The target was the flagella basal body P-ring formation protein FlgA C-terminal domain-containing protein from Leptospira interrogans.

Target sequence: MHIDWTIKDSKHEKVLSTFRIFSKGRDFIPEAVVRSVSKILASIPPSGSVLKVKDEDLIVNVGALDGLKKGSKIQIYNSSGKSGEATIEEIDYFLSRAVPDNGINGLKTISEGDRIFWKR

Starting nanobody, numbered sequentially along the chain: QLQLVESGGGLVQPGGSLRLSCEASGFTFSRFKMGWYRQAPGKQRELVAYILRSGSTNYADSVKGRFTISRDNAKNTVYLQMNSLRPEDTAIYYCAKIQLLISGEEYYYWGKGTPVTVSS

Predicted complex (target, then binder):
């Protein structure tokens, strides 16, 4: 028996993860549920928000404690989908300063409150 | 050691022109927003113009059309061309390196200033 999961960001046009859980035996439903919850939690990609857009830079509410480092790339999304990409240029524990990959033109589609995602 | 050295100030008659220069050292000039500010006696320091890393510019309303900020990254120099000078432009003019901190606040590094007097 199997359960198929699709994890989606409901505010953005983004499928975050898909996976299948297999289980058997008399307790397969409780086991499949527990394993599904664990897999769902592990499959949510790291994320944050754009706090400030200033001139040519972004301030984001994620930093070194989130696994980011100088040179890390982040993807930026709004309610209409992907709004940009940026590179971390300066990093603190909880905050970072990023520069849009397309310079000033990249800033035109990025707003405060936009969501950010990156690869582990 | 960070240094900002302004030059080109002096005494000029109304309607005249001056060109201010600010030579920067001790940091990667091309990575920072630069600006010109001024302070008249008994007044607070005020923005005249700034120039972004990209070369995009912004001016105070009182100087639009008369003043032009520019930069030469090869010479680590920012300029202020001041035309059609008025007695109200009399002030000490300061060069600034402007750094966006991760907090979202701007931090200013100031030069010593160059005096400009517009008088008959």
């Amino acid at each position: 028996m199997h359960i198929d999961w699709t994890i989606k960001d409901s505010k953005h046009e983004k499928v975050l993860s898909t996976f299948r859980i297999f289980s058997k035996g008399r307790d397969f439903i409780p086991e499949a549920v527990v394993r599904s919850v664990s897999k769902i939690l592990a499959s949510i990609p790291p994320s944050g928000s754009v706090l400030k857009v200033k001139d040519e830079d972004l301030i984001v509410n994620v930093g070194a404690l989130d696994g980011l480092k100088k040179g890390s790339k982040i993807q930026i999304y709004n309610s209409s989908g992907k709004s940009g990409e940026a590179t971390i240029e300066e990093i603190d524990y909880f905050l970072s300063r990023a520069v849009p990959d397309n310079g000033i033109n990249g800033l035109k589609t990025i707003s405060e409150g936009d969501r950010i995602f990156w690869k582990r | 050691q960070l240094q900002l050295v302004e030059s080109g100030g002096g005494l000029v008659q109304p309607g005249g022109s001056l060109r201010l220069s600010c030579e920067a050292s001790g940091f990667t000039f091309s990575r920072f927003k630069m600006g010109w500010y001024r302070q008249a006696p008994g007044k607070q320091r005020e923005l005249v113009a700034y120039i972004l890393r990209s070369g995009s510019t912004n001016y105070a309303d009182s100087v639009k059309g008369r003043f032009t900020i520019s930069r030469d990254n090869a010479k680590n120099t920012v300029y202020l061309q001041m035309n059609s000078l008025r007695p109200e432009d009399t002030a000490i003019y300061y060069c600034a390196k402007i750094q966006l901190l991760i907090s979202g606040e701007e931090y200013y590094y100031w030069g010593k200033g160059t005096p400009v007097t517009v008088s008959s």

All structures and outcomes described here came from computational predictions, and no affinity was measured.

Trial 1 combined Ile102→Met and Glu106→Asp in the binder's CDR3. Ile102 had rested against target Glu90, Ile91, Asp92 and Leu95, while Glu106 lay near the like-charged target Asp55. The variant was a better predicted binder and became the parent. Met102 exchanged target Asp92 for Ser96 and Arg97, and Asp106, still near Asp55, formed a salt bridge with target Lys54. Either change may have outweighed the loss of a backbone hydrogen bond from binder Gly104 to target Lys52.

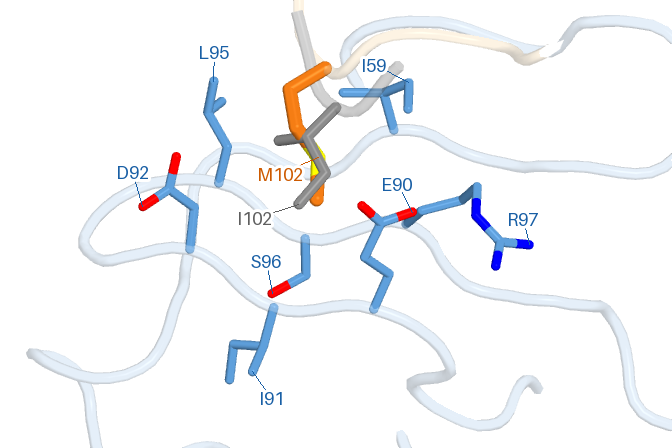
Ile102→Met beside target Glu90, Ile91, Leu95 and Arg97, with the old side chain gray, the new one orange and target residues blue. Each close-up shows one of several predicted models, with close polar atoms joined by dashes; the description keeps to bonds found in a majority of the models.

Trial 2 introduced Arg53→Ser and Ser56→Thr in CDR2. Arg53 had formed salt bridges with target Glu56 and Asp57, whereas Ser56 only grazed target Ile104. Predicted binding was far weaker, and the parent was kept. The variant could not be placed reliably on the target, probably because serine could not replace arginine's pairing with the two carboxylates.

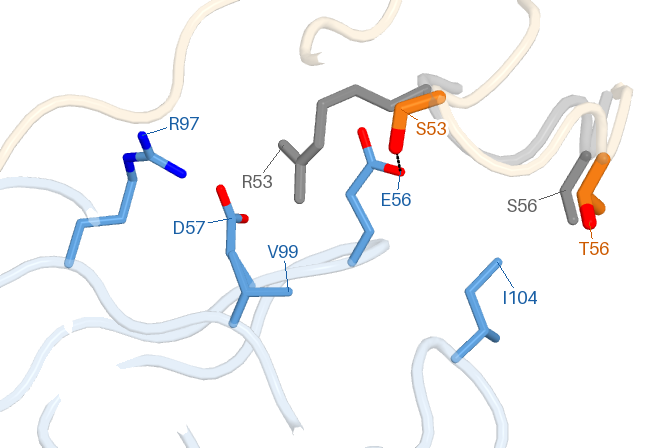
Arg53→Ser and Ser56→Thr with target Glu56, Asp57 and Ile104.

In trial 3, CDR2 received Ser54→Arg and Ser56→Arg. Ser54 had hydrogen-bonded to target Glu56 through both backbone and side chain, and Ser56 lay at the edge of target Ile104. This design was a poorer predicted binder and was dropped. Arg54 kept the backbone bond, formed a salt bridge with Glu56 and touched target Gly103, while Arg56 remained peripheral. These contacts did not explain the decline.

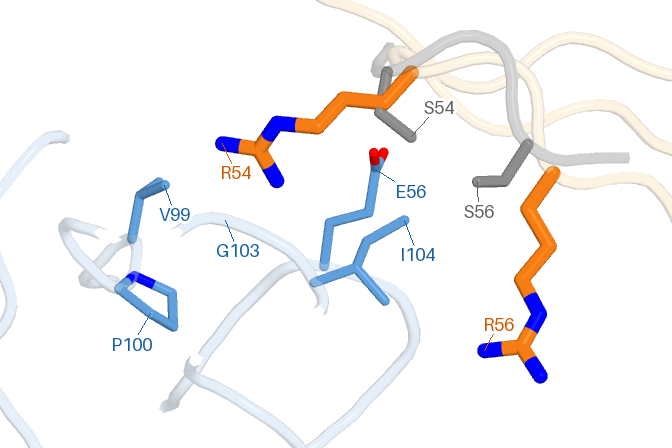
Ser54→Arg and Ser56→Arg near target Glu56, Gly103 and Ile104.

Trial 4 made Met102→Pro in CDR3, where methionine had contacted target Glu90, Ile91, Leu95, Ser96 and Arg97. The variant was predicted to bind more tightly and replaced the parent. Pro102 covered much the same patch, with Asp92 in place of Arg97. Binder Gln99 gained a hydrogen bond to Glu90, and binder Leu100 gained packing and a backbone hydrogen bond with Arg97. Proline restricts the backbone and may have held the loop in a shape that suited these neighbors.

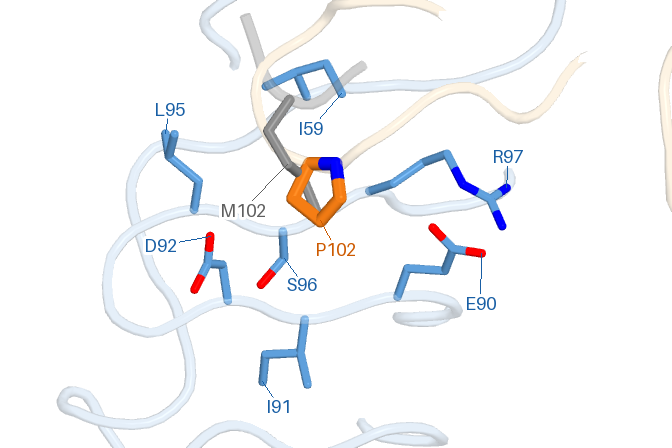
Met102→Pro against target Glu90, Ile91, Asp92, Leu95 and Ser96.

Trial 5 tested Ser56→Gly, removing a CDR2 side chain that had brushed target Ile104. Predicted binding was essentially unchanged, so the parent stayed. Gly56 made no persistent contact, suggesting that the serine had contributed little.

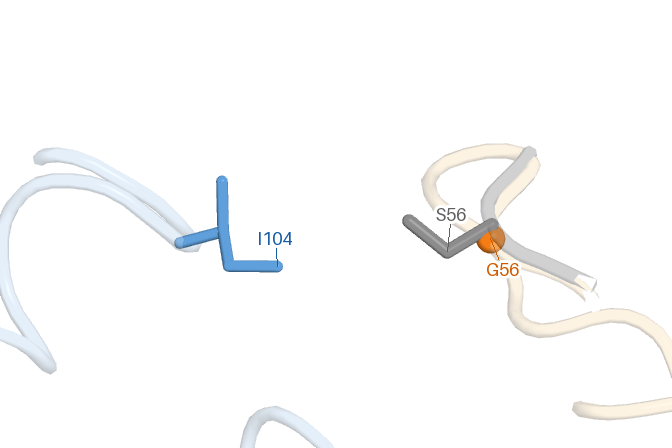
Ser56→Gly beside target Ile104.

Trial 6 paired Ser54→Lys in CDR2 with Leu100→Gln in CDR3. Ser54 had hydrogen-bonded to target Glu56, and Leu100 had nestled among target Lys54, Asp57, Ile59 and Arg97. The result was a far poorer predicted binder and was not retained. No dependable binding geometry emerged. A polar amide may have suited the leucine site badly, although the lost serine hydroxyl could also have mattered.

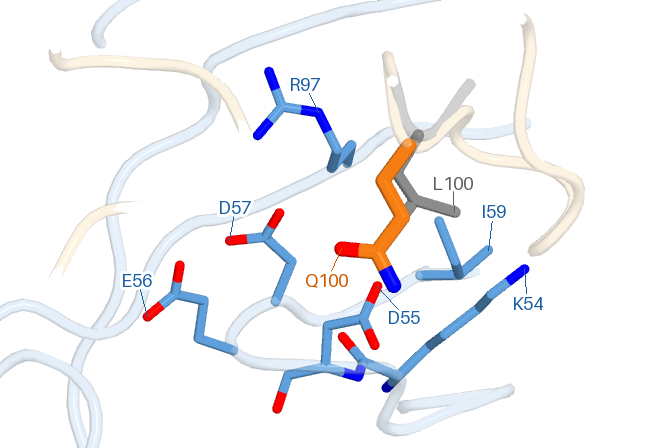
Leu100→Gln, overlaid on the parent's pose, with target Lys54, Asp57, Ile59 and Arg97.

Trial 7 combined Ser54→Arg with Gly104→Gln in CDR3. The serine had bonded to target Glu56, and the glycine backbone to target Lys54. This variant was predicted to bind far more weakly than the parent. Arg54 kept the backbone bond to Glu56 without forming a salt bridge, Gln104 lay against target Lys52 and Ile59, and binder Leu100 lost contact with target Asp57. A side chain at binder position 104 may have disturbed CDR3, adding to any cost of Arg54.

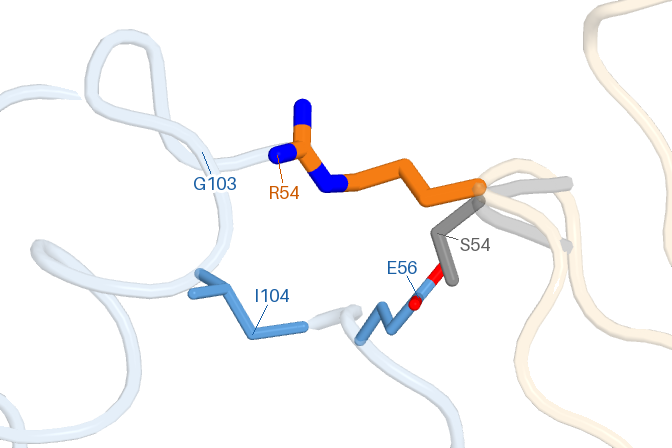
Ser54→Arg with target Glu56, Gly103 and Ile104.

Trial 8 brought Gln99→His and Tyr107→Arg into CDR3. Gln99 had hydrogen-bonded to target Glu90, while Tyr107 had no stable partner on the target. The pair gave a better predicted binder, which became the parent. His99 kept the hydrogen bond and also packed against Glu90, and binder Lys33 gained packing with target Asp55. The histidine ring was a plausible source of the gain, but an indirect effect of Arg107, which made no lasting contact, could not be excluded.

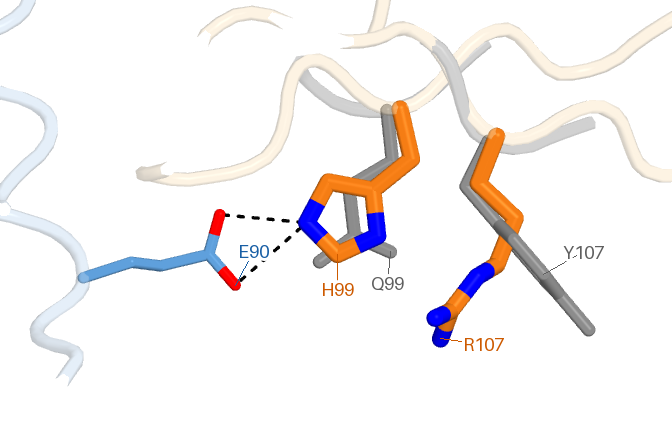
Gln99→His and Tyr107→Arg with target Glu90.

In trial 9, Pro102→Ile restored the starting residue where proline had touched target Glu90, Ile91, Asp92, Leu95 and Ser96. Binding was predicted to be far weaker, and proline was retained. Ile102 touched the same residues, and binder Gly104 regained its bond to target Lys52. The contacts thus offered no explanation, leaving proline's backbone constraint as the likely difference.

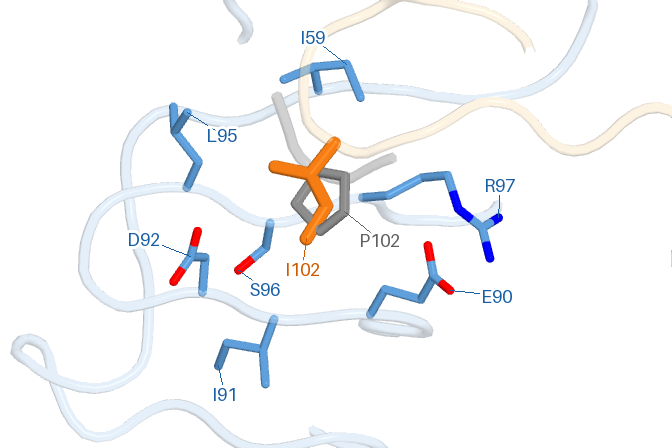
Pro102→Ile against target Glu90, Ile91, Asp92, Leu95 and Ser96.

Trial 10 placed Leu100→Arg at the CDR3 position surrounded by target Lys54, Asp57, Ile59 and Arg97. The variant was a far poorer predicted binder than the parent. Arg100 formed salt bridges with target Asp55 and Asp57, but it left Ile59 and sat near the positive Lys54, which lost its salt bridge to binder Asp106. The new ion pairs apparently could not repay the repulsion and lost hydrophobic packing.

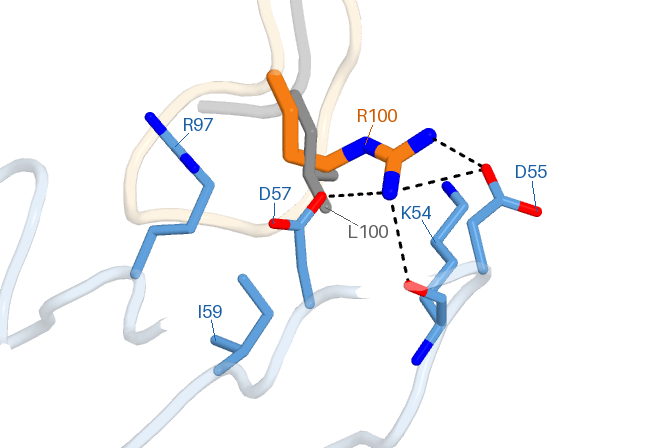
Leu100→Arg among target Lys54, Asp55, Asp57, Ile59 and Arg97.

Trial 11 tested Gly104→Ile in CDR3, where the glycine backbone had bonded to target Lys54. The design was predicted to bind far more weakly and was set aside. The nanobody shifted, with the new isoleucine against target Glu90. Binder Arg53 lost its salt bridge to target Glu56, and His99 its hydrogen bond to Glu90, although CDR1 gained contacts. The parent's loop shape probably depended on glycine's small size or backbone freedom.

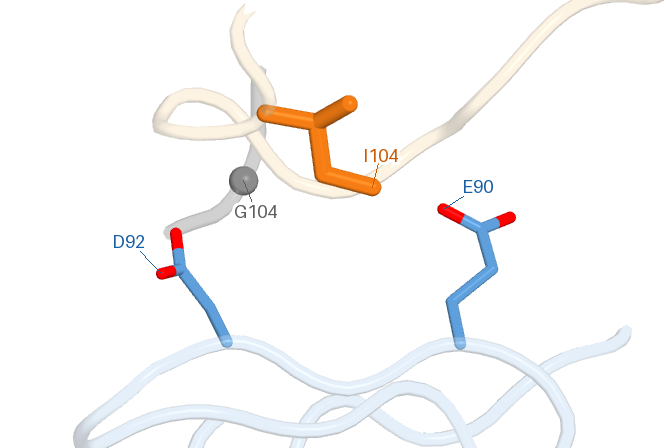
Gly104→Ile near target Glu90 and Asp92, with the parent overlaid on the variant's pose.

Trial 12 joined Arg31→Lys in CDR1 with Gly104→Lys. Arg31 had formed a salt bridge with target Glu89 near target Lys70, and Gly104 had bonded to target Lys54. A far poorer predicted binder resulted, and the parent stood. The pose moved again: Lys31 touched Glu89 and made a backbone bond to target Arg97, Lys104 found no steady partner, and binder Arg53 lost its salt bridge to target Glu56. The resemblance to trial 11 implicated the glycine replacement, without clearing Lys31.

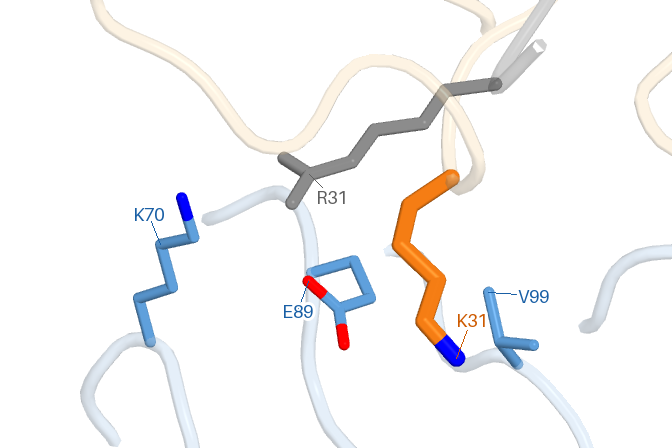
Arg31→Lys with target Lys70, Glu89 and Val99.

Trial 13 introduced His99→Lys and Asp106→Trp in CDR3. His99 had hydrogen-bonded to target Glu90, and Asp106 had paired with target Lys54. Predicted binding was far weaker than the parent's. Lys99 formed a salt bridge with Glu90, while Trp106 lay against target Asp55, which lost its packing with binder Lys33. Either the missing histidine ring or the bulky indole could have been responsible.

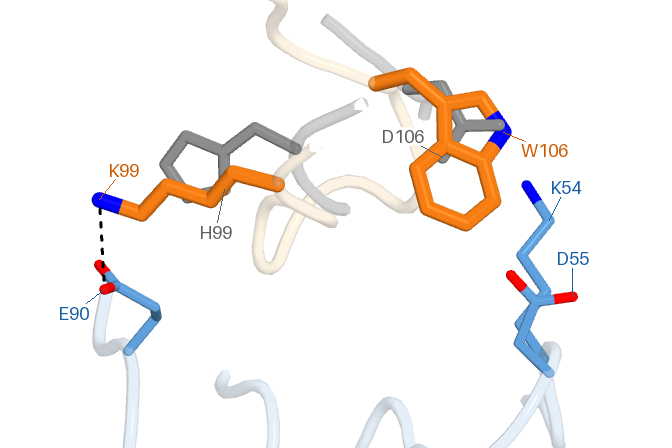
His99→Lys and Asp106→Trp with target Lys54, Asp55 and Glu90.

Trial 14 combined Ser56→Asn, at the fringe of target Ile104, with Asp106→Tyr, replacing the salt-bridge partner of target Lys54. The variant was predicted to bind about as tightly as the parent, which was kept. Asn56 remained marginal, and Tyr106 hydrogen-bonded to target Asp55. That bond, with relief of the repulsion between the aspartates, may have offset the lost salt bridge.

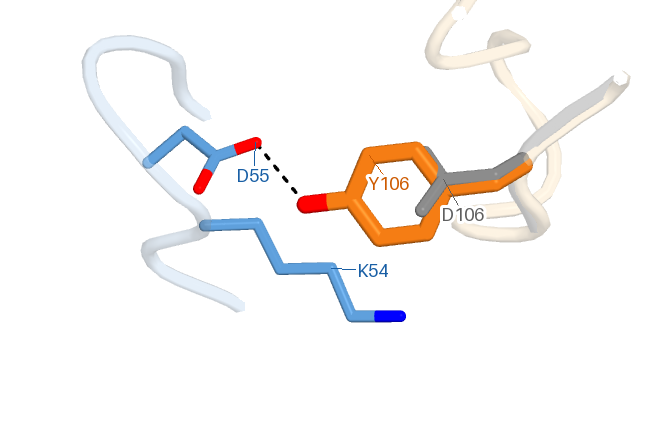
Asp106→Tyr beside target Lys54 and Asp55.

In trial 15, CDR2 received Leu52→Asn and Arg53→Trp. Leu52 had leaned on target Asp55 and Glu56, and Arg53 had paired with target Glu56 and Asp57. This was a far poorer predicted binder and was discarded. Its position on the target was uncertain. Tryptophan offered bulk without the charge that this acidic patch seemed to favor, and losing the leucine may have added to the cost.

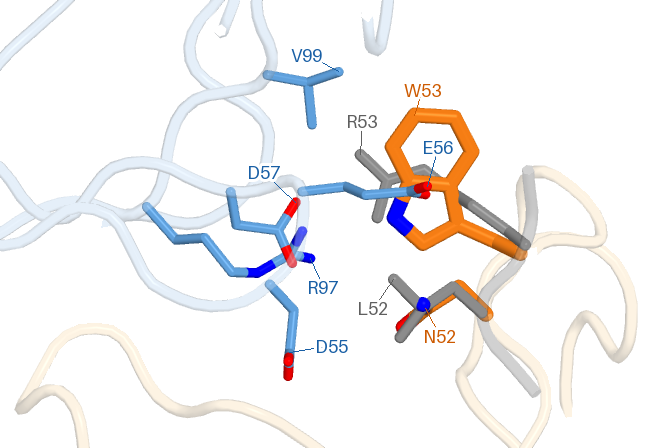
Leu52→Asn and Arg53→Trp with target Asp55, Glu56 and Asp57.

Trial 16 made His99→Asn and Leu100→Val in CDR3. His99 had engaged target Glu90, and Leu100 had contacted target Lys54, Asp57, Ile59 and Arg97. The variant was predicted to bind far more weakly than the parent. Asn99 scarcely reached Glu90, and Val100 kept Lys54 and Arg97 but lost Asp57 and Ile59. One or both side chains were probably too short.

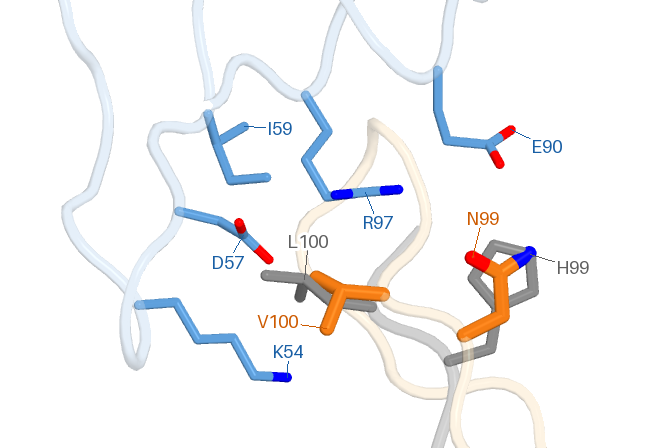
His99→Asn and Leu100→Val with target Lys54, Asp57, Ile59, Glu90 and Arg97.

Trial 17 paired Arg53→Asn with Asp106→Gln. The arginine had formed salt bridges with target Glu56 and Asp57, and the aspartate with target Lys54. Predicted binding was far weaker, leaving the parent in place. No well-defined complex was obtained. Because binder position 106 had tolerated a neutral residue in trial 14, the arginine seemed the costlier loss.

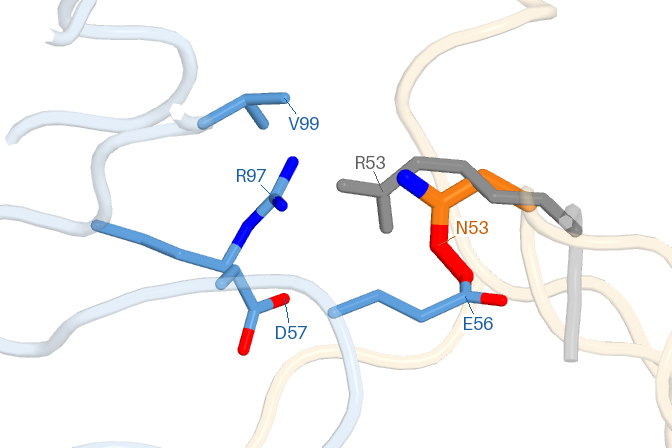
Arg53→Asn with target Glu56, Asp57, Arg97 and Val99.

Trial 18 tested Arg53→Asn alone, at the CDR2 position facing target Glu56 and Asp57. The single mutant was a far poorer predicted binder and was not adopted. Asn53 only skimmed Glu56 and made neither salt bridge, supporting the inference that this site needed a long, positively charged side chain.

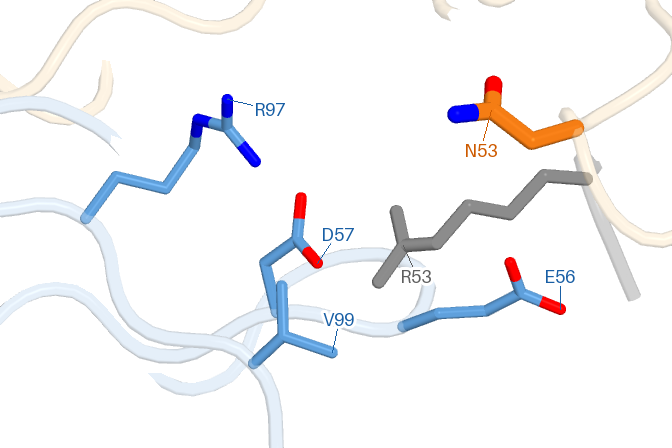
Arg53→Asn as a single mutation, near target Glu56, Asp57 and Arg97.

The best design was the parent established in trial 8, carrying Gln99→His, Ile102→Pro, Glu106→Asp and Tyr107→Arg. It was a far better predicted binder than the starting nanobody, and its interface was modelled with confidence.

Final sequence: QLQLVESGGGLVQPGGSLRLSCEASGFTFSRFKMGWYRQAPGKQRELVAYILRSGSTNYADSVKGRFTISRDNAKNTVYLQMNSLRPEDTAIYYCAKIHLLPSGEDRYYWGKGTPVTVSS

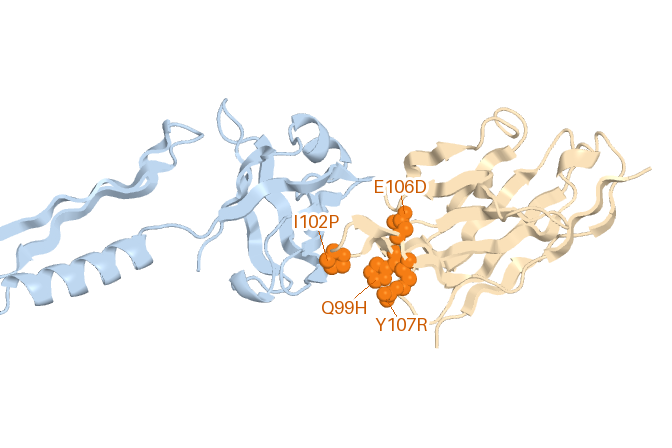
The whole final complex, with the target pale blue, the binder pale orange and side chains that differ from the start as orange spheres.

Overall, the predictions favored a binder that met the target's acidic Asp55, Glu56 and Asp57 with arginine at position 53, supported by Lys33, Leu52 and a small hydrogen-bonding Ser54, although these supporting residues were never varied alone. In CDR3 they favored a hydrophobic Leu100 long enough to reach target Ile59, a rigid Pro102 against target Ile91 and Leu95, and glycine at 104. Binder His99 against target Glu90 and binder Arg31 against target Glu89 also appeared suitable, on evidence from paired mutations only. Binder position 56 tolerated glycine or asparagine, and 106 accepted aspartate or tyrosine. The predictions disfavored removing the binder's Arg53 charge, replacing Pro102 with isoleucine, adding a large side chain at 104, and variants with a polar, charged or shorter residue at 100. New salt bridges from binder positions 54, 99 and 100 all came with weaker predicted binding, suggesting that charge pairing helped only where packing and loop shape were preserved.